Mutations in a minibinder directed at an Imm8 family immunity protein

The binder covered a surface of strands and flanking loops on an Imm8 family immunity protein from Pirellulaceae, where acidic and polar side chains lay among aromatic ones. All structures and outcomes below were predicted computationally, and none was verified by experiment.

Target sequence, possibly a single domain: MRAEIHHLESNDHVDWNAFLQYQSPDPYDDFGWFHLTVGATDVLGGNDFQVCVATPRAVGRIKHDKFVPGILVDQYDAATVEKAIRDRVESVCGHSWEELVGQLRVFMQWEYEGMAGS

Starting binder, 66 residues: MVREARVMVGPGRIARAWARVLGEPESLRLRLTETDPDAIRAAVAEEFRRRGVPVRVSLSRIRRAR

In silico complex, binder last:
Amino acid sequence: MRAEIHHLESNDHVDWNAFLQYQSPDPYDDFGWFHLTVGATDVLGGNDFQVCVATPRAVGRIKHDKFVPGILVDQYDAATVEKAIRDRVESVCGHSWEELVGQLRVFMQWEYEGMAGS
Amino acid sequence: MVREARVMVGPGRIARAWARVLGEPESLRLRLTETDPDAIRAAVAEEFRRRGVPVRVSLSRIRRAR
């Protein structure tokens, strides 16, 4: 099975169209957070994840975080960022959902990441 | 029948939380700008109640550096 993006949004803009129109003041020094629902081909449902996309220069000024950077890009423009997210996530293949999630958690924060019992 | 809604809280300038009703695909989602956990729970519960889908809300959290 292969990871499939069911939903992709920006946490830093009012909607996806606003992100697509975003012009970075410095495309070599920028970052953003994105929310995804990821499932598998021919499987209903999925899990939620969040990923940081950053330029190398931006990484140095972000607070220490296990998931920073999640994905590196050379320039922070909307088309480059979207392609980087889709390419990275859709390259993930495995024999089970648990195997896919294990690979996705390398670079994205999973909705159950660090969850304590209630 | 009470469904479950899961909320993922995360970093961002605009969207601070994302809610979805478990077992439903894309049509039962909500994004929020709230940051207070009690305000998030109330907003999610009220909105889905208005949509005719009463929910029990659980919050998930993005782990952040301190």
């Amino acid at each position: 099975m292969r990871a499939e993006i069911h939903h992709l949004e920006s946490n830093d803009h009012v909607d996806w169209n606003a992100f697509l129109q975003y012009q970075s003041p410095d495309p070599y020094d920028d970052f953003g957070w994105f929310h995804l629902t990821v499932g598998a081909t021919d499987v209903l449902g999925g899990n939620d994840f969040q990923v940081c996309v950053a330029t190398p220069r931006a990484v140095g000024r972000i607070k220490h975080d296990k998931f920073v950077p999640g994905i590196l890009v050379d320039q922070y423009d909307a088309a480059t960022v979207e392609k980087a997210i889709r390419d990275r996530v859709e390259s993930v293949c495995g024999h089970s959902w648990e195997e896919l999630v294990g690979q996705l958690r390398v670079f994205m924060q999973w909705e159950y990441e660090g969850m304590a019992g209630s | 029948m009470v469904r479950e809604a899961r909320v993922m809280v995360g970093p961002g300038r605009i969207a601070r939380a994302w809610a979805r009703v478990l077992g439903e695909p894309e049509s039962l989602r909500l994004r929020l700008t709230e940051t207070d956990p009690d305000a998030i729970r109330a907003a999610v519960a009220e909105e889905f109640r208005r949509r005719g889908v009463p929910v029990r809300v659980s919050l998930s959290r993005i782990r952040r550096a301190r």

Each candidate was compared with the parent sequence, the best design up to that point. All mutations were in the binder.

1. The first candidate carried p.Pro11Ile/p.Ala15Gln. Both original loop residues hydrogen-bonded through their backbones to target Asn11, and Pro11 also rested against target Trp33. Predicted binding was far weaker, with no reliable binding pose. Larger side chains may have disturbed the loop.

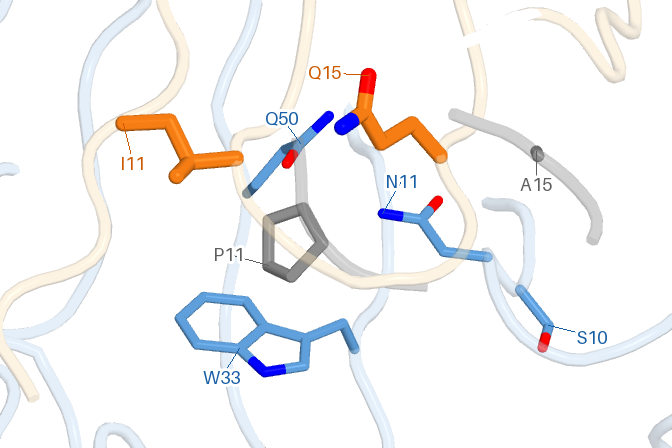
Close-up of p.Pro11Ile/p.Ala15Gln near target Asn11 and Trp33, with old side chains gray, new ones orange and target residues blue. In every panel, a dashed line is a polar contact in that particular model; the text follows the consensus of the predictions, so the two can differ.

2. The mutation p.Pro11Ala replaced the same proline, beside target Asn11 and Trp33, with a smaller residue. The modelled interface deteriorated sharply, and the binder could not be placed with confidence. In this sequence, the loop may have relied on proline's rigidity.

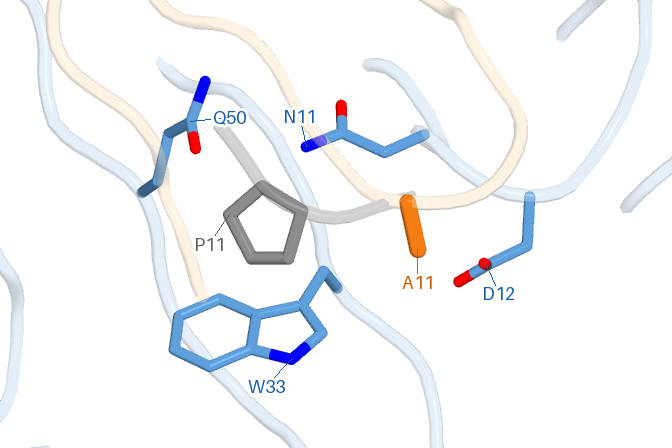
The p.Pro11Ala site with target Asn11, Trp33 and Gln50.

3. In p.Arg13Leu/p.Trp18Phe, loop residue Arg13 had made backbone hydrogen bonds to target Asn11 and Asp12. Trp18, on the second strand, had lain against target Glu9 and His35 and hydrogen-bonded to Asn11. A large predicted loss followed, without a dependable pose. Phenylalanine lacks the indole hydrogen-bond donor, though removing a positive charge near target Asp12 could also have mattered.

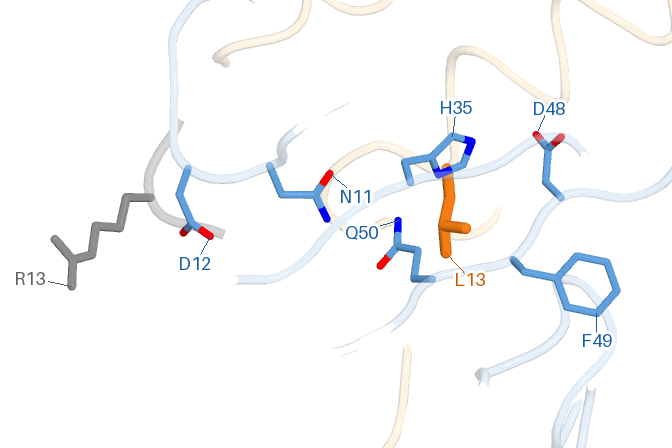
The p.Arg13Leu mutation with target Asn11 and Asp12.

4. The pair p.Arg29Ser/p.Ala65Val altered a third-strand arginine hydrogen-bonded to target Thr37 and a loop alanine touching target Asp65. It was predicted to diminish binding greatly and left the pose uncertain. Serine may have been too short to take over arginine's role, or valine too bulky.

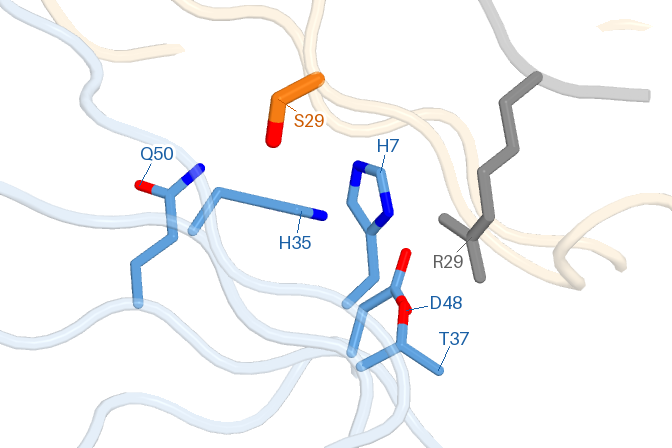
The p.Arg29Ser mutation with target His35 and Thr37.

5. Next came p.Arg6Gly/p.Ile62Leu. On the first strand, Arg6 had formed a salt bridge with target Glu111 and a hydrogen bond with Tyr112, while Ile62 only grazed target Gln109. Predicted binding fell steeply, and no credible pose emerged. Glycine removed the side chain and may have loosened the strand, although its effect was not isolated.

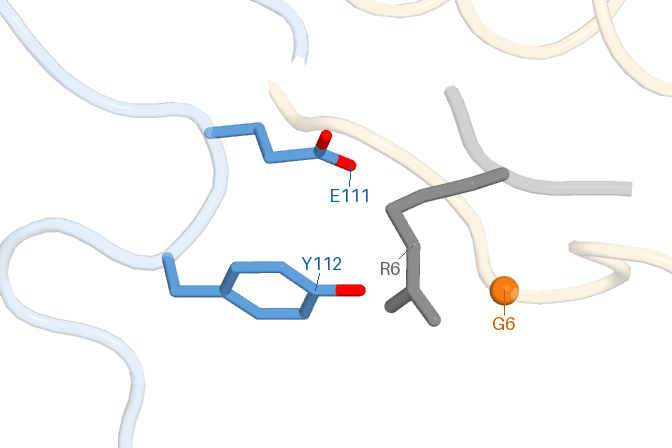
The p.Arg6Gly mutation beside target Glu111 and Tyr112.

6. The mutations p.Val21Pro/p.Pro54Glu changed residues on the second and fourth strands that had no consistent contact with the target. The modelled interface improved, and this candidate became the parent sequence. Neither new residue made steady contact, suggesting an indirect effect through the binder's fold. Trp18 switched its hydrogen bond from target Asn11 to Glu9. Arg6 lost its salt bridge but bonded to the backbone of target Glu113, while Arg16 gained a bond to the backbone of target Val14.

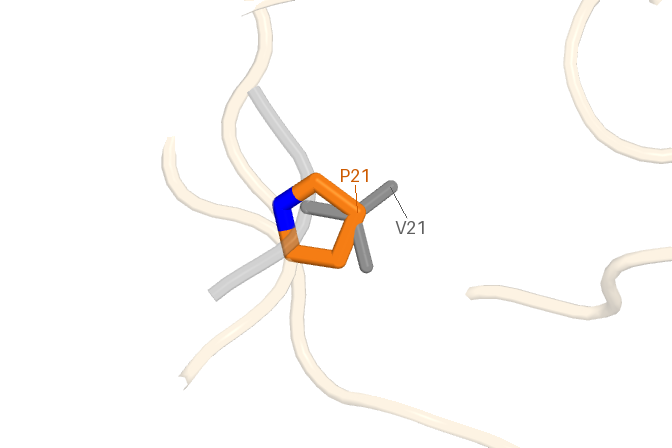
The p.Val21Pro site, with no target residue near enough to draw.

7. In p.Gly10His/p.Trp18Ser, the loop glycine had only brushed target Asn11 and Gln50, whereas the tryptophan had contacted target Glu9, Asn11 and His35. Predicted binding was much weaker. The binder adopted a different pose, with His10 against target Glu9 and His35 and the Ser18 backbone bonded to target Tyr112. Histidine had apparently occupied the vacated tryptophan site at the expense of the original arrangement.

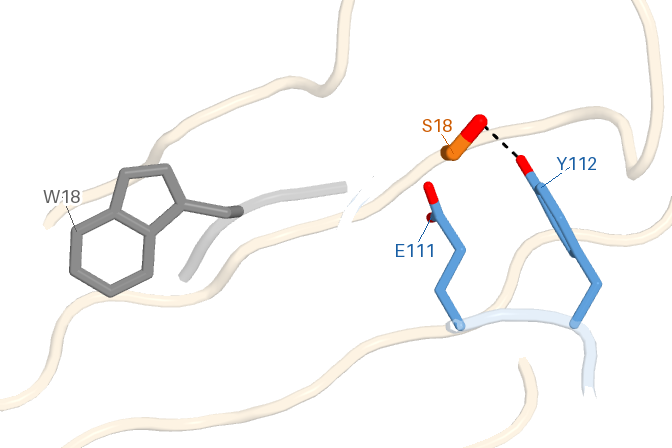
The p.Trp18Ser mutation with target Glu111 and Tyr112.

8. The candidate p.Arg6Ile/p.Ser60Pro replaced two residues that hydrogen-bonded to the target backbone: Arg6 at Glu111 and Glu113, and loop residue Ser60 at Trp110 and Glu111. The predicted loss was large, and the pose was unresolved. Neither new side chain could donate a hydrogen bond, and proline may also have strained the loop.

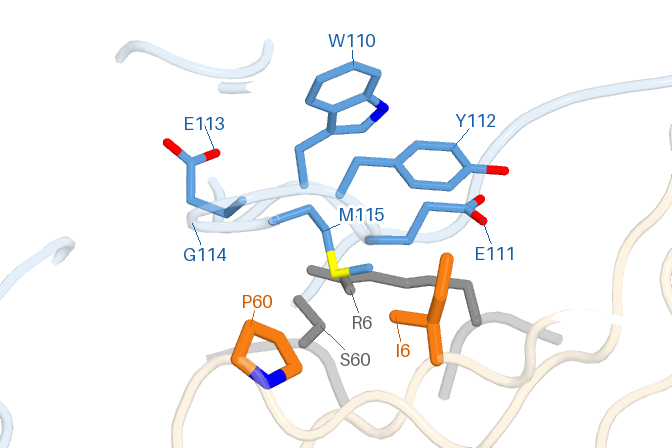
The p.Arg6Ile/p.Ser60Pro mutations along target Trp110 to Met115.

9. With p.Arg61Tyr/p.Arg64Phe, aromatic residues replaced two loop arginines. Arg61 had lightly touched target Gln109 and Glu113, and Arg64 had rested on target Phe67. The modelled interface deteriorated. Tyr61 leaned on target Gln109, but Phe64 found no steady partner and Ser60 lost its bond to target Trp110. Reduced positive charge may have suited this acidic target less well.

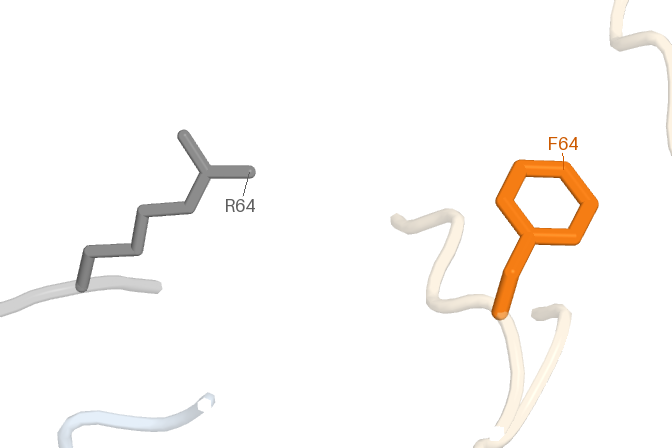
The p.Arg64Phe site, with no target residue within drawing range.

10. The pair p.Arg13Trp/p.Ser60Asp changed the arginine beside target Asn11 and Asp12 and the serine bonded to the backbone of target Trp110 and Glu111. Binding was predicted to diminish severely, with no trustworthy pose. Both mutations made the binder more negative near target carboxylates, a plausible cause.

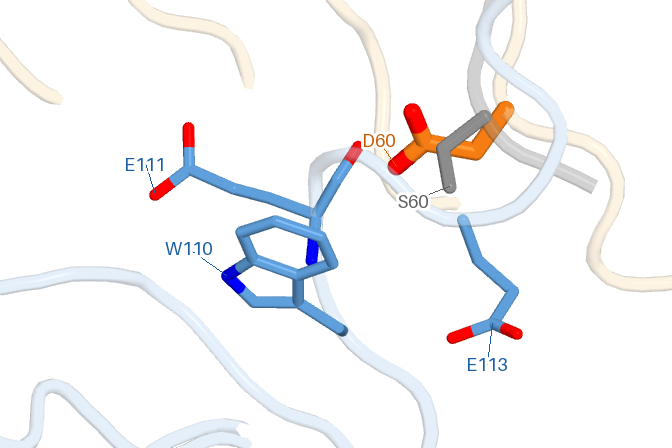
The p.Ser60Asp mutation with target Trp110, Glu111 and Glu113.

11. The mutation p.Pro11Ala was tried in the current parent sequence, where the proline still contacted target Asn11 and Trp33. Predicted binding was again far weaker and the placement unreliable. The mutations at positions 21 and 54 evidently did not compensate for removing this proline.

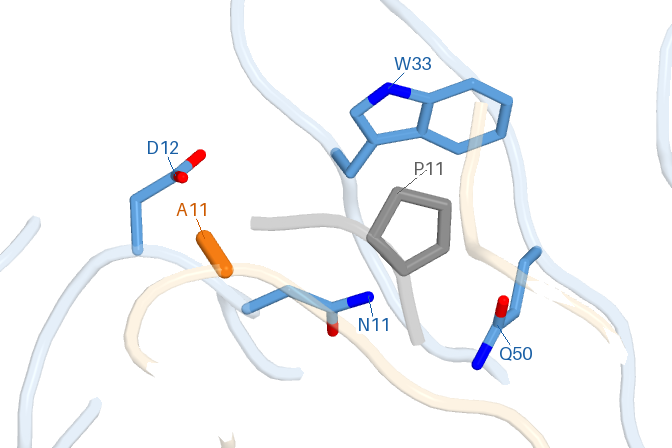
The p.Pro11Ala site among target Asn11, Asp12 and Trp33.

12. The candidate p.Pro11Ala/p.Leu22Val combined that substitution, beside target Asn11 and Trp33, with a change to a loop leucine that scarcely reached target Tyr112. The result was a predicted gain, and it became the parent sequence. Ala11 kept proline's contacts, and the backbones of Ala11 and Val9 both gained hydrogen bonds to target Gln50. Unlike proline, alanine has a backbone NH available for such bonding. Val22 made no steady contact, so the contacts did not explain why alanine was favored only in its company.

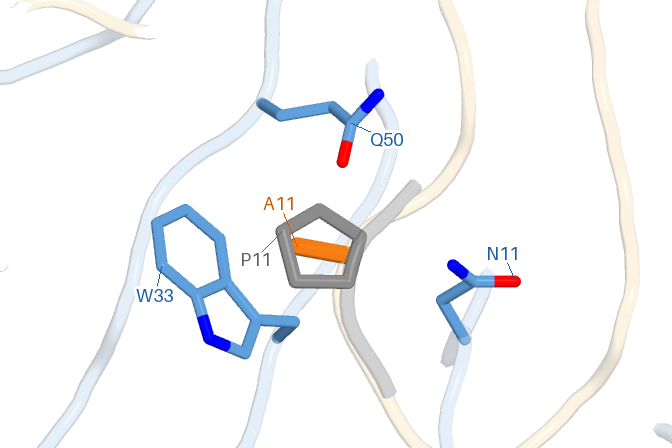
The p.Pro11Ala mutation with target Asn11, Trp33 and Gln50.

13. In p.Ser60Gln/p.Ile62Met, the serine had bonded to the backbone of target Glu111, and the isoleucine had lain against target Gln109. Predicted binding was weaker. Gln60 made additional bonds to target Gln109 and Trp110, and Met62 reached target Lys66. However, Arg16 lost a salt bridge to target Glu9 and Arg61 lost a backbone bond to target Glu113. The longer side chains may have displaced more useful contacts.

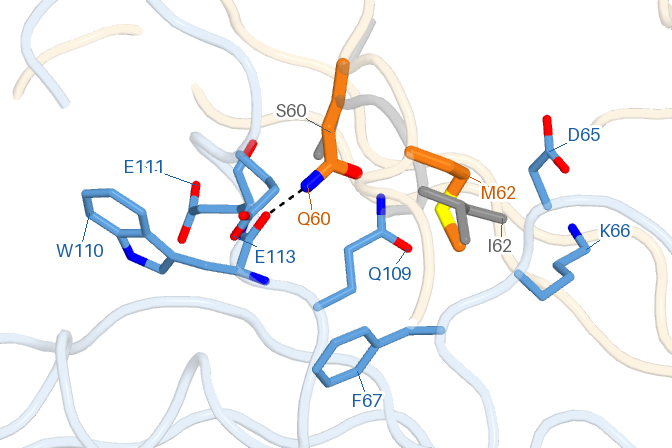
The p.Ser60Gln/p.Ile62Met mutations with target Lys66, Gln109 and Glu111.

14. The pair p.Met8Leu/p.Arg16Lys made two conservative strand substitutions. Met8 had spanned target Asp48 to Gln50 and Gln109 to Glu111. Arg16 had paired with target Glu9 and bonded to the backbone of Ser10 and Val14. The modelled interface deteriorated drastically, leaving no convincing pose. Branched leucine may have fitted poorly, and lysine cannot reproduce arginine's spread of hydrogen bonds.

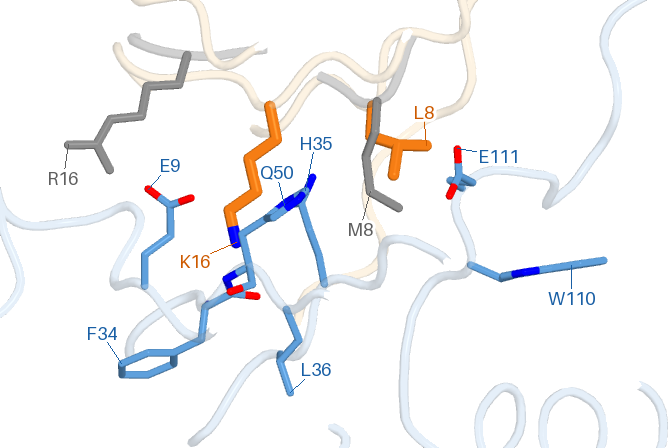
The p.Met8Leu/p.Arg16Lys mutations with target Glu9, Gln50 and Glu111.

15. The mutations p.Ala11Gln/p.Trp18Asn replaced the alanine touching target Asn11, Trp33 and Gln50 and the tryptophan against target Glu9 and His35. They were predicted to diminish binding heavily. In an altered pose, Gln11 lay against target His13 and Val14, and Asn18 bonded to target Asp48. Loss of the broad aromatic ring, or crowding at position 11, probably unseated the binder.

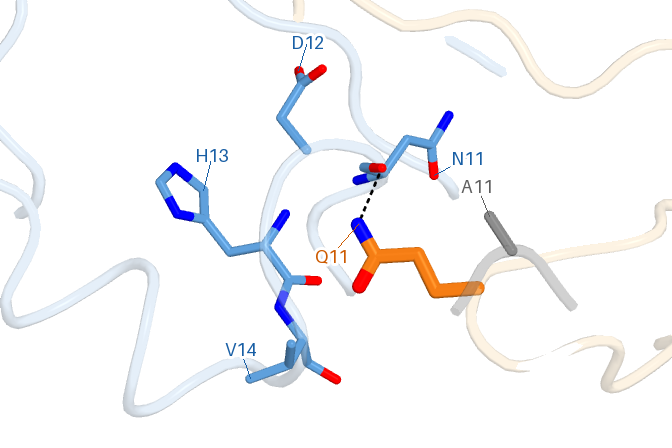
The p.Ala11Gln mutation with target Asn11 to Val14.

16. The candidate p.Met8Ile/p.Ile62Arg changed the methionine spanning the target segments around Phe49 and Trp110, and the isoleucine on target Gln109. A large predicted loss resulted. Ile8 retained only target Gln50 and Glu111, while Arg62 made just glancing contacts. Val9 and Trp18 lost their bonds to target Gln50 and Glu9, respectively. Isoleucine seemed to lack methionine's reach, although Arg62 may have contributed.

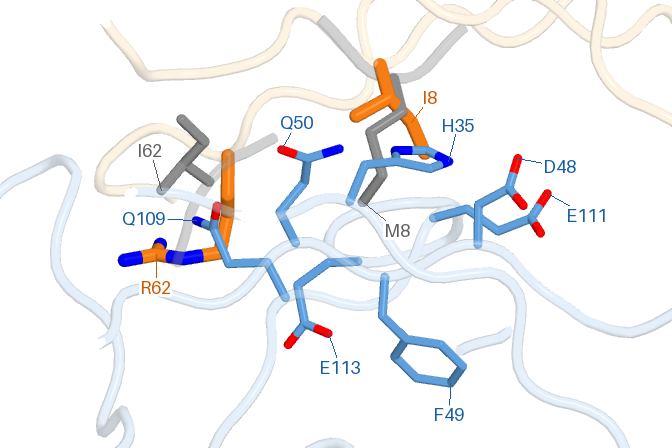
The p.Met8Ile/p.Ile62Arg mutations with target Gln50, Gln109 and Glu111.

17. The single mutation p.Arg6Asp reversed the charge of a residue that had bonded to the backbone of target Glu111 and Glu113 and touched Tyr112 and Met115. It was predicted to boost binding and was retained. Asp6 contacted only target Tyr112, but the pose shifted: Arg63 took up target Glu113 and Met115, and Arg66 gained a backbone bond to target Asp65. Since charge alone would argue against aspartate here, the benefit probably came from this repositioning.

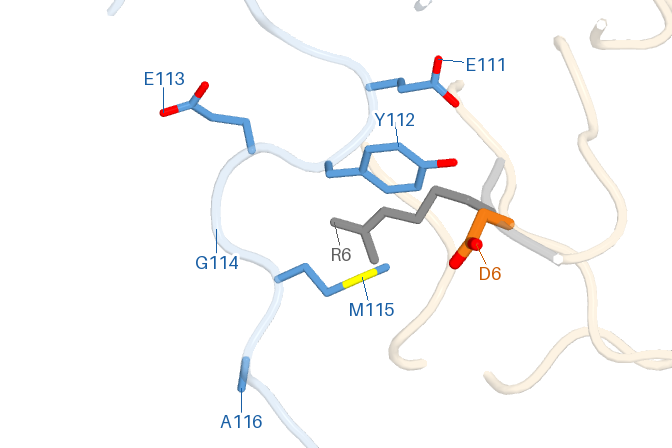
The p.Arg6Asp mutation with target Glu111, Tyr112, Glu113 and Met115.

Candidate 17 was the best overall, carrying p.Arg6Asp/p.Pro11Ala/p.Val21Pro/p.Leu22Val/p.Pro54Glu. Its modelled interface was confident, and predicted binding was far stronger than at the start.

Final binder: MVREADVMVGAGRIARAWARPVGEPESLRLRLTETDPDAIRAAVAEEFRRRGVEVRVSLSRIRRAR

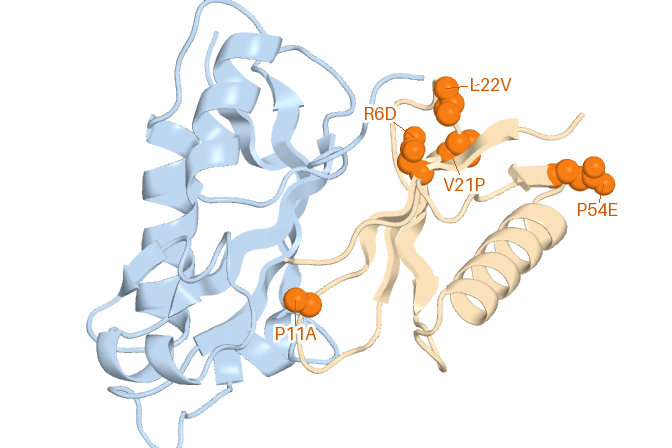
The final complex, with the target pale blue, the binder pale orange and mutated side chains as orange spheres.

The predictions favored a long, unbranched methionine at binder position 8, across target Asp48 to Gln50 and Glu111, and tryptophan at 18, against target Glu9 and His35. Neither was mutated alone, so their importance remained an inference. Backbone hydrogen bonds from binder positions 9, 11, 13 and 14 engaged target Asn11, Asp12 and Gln50. Position 11 suited a compact residue, either proline or, alongside Val22, alanine.

The preferred design also placed arginines at 13, 16, 20 and 29 near the target's carboxylates and backbone, and at 63, 64 and 66 along its loops. Position 6 favored aspartate beside target Tyr112, and position 60 kept its small serine. The predictions argued against combinations that introduced branching at 8, shrank 18, enlarged 11 or exchanged interface arginines for hydrophobic residues.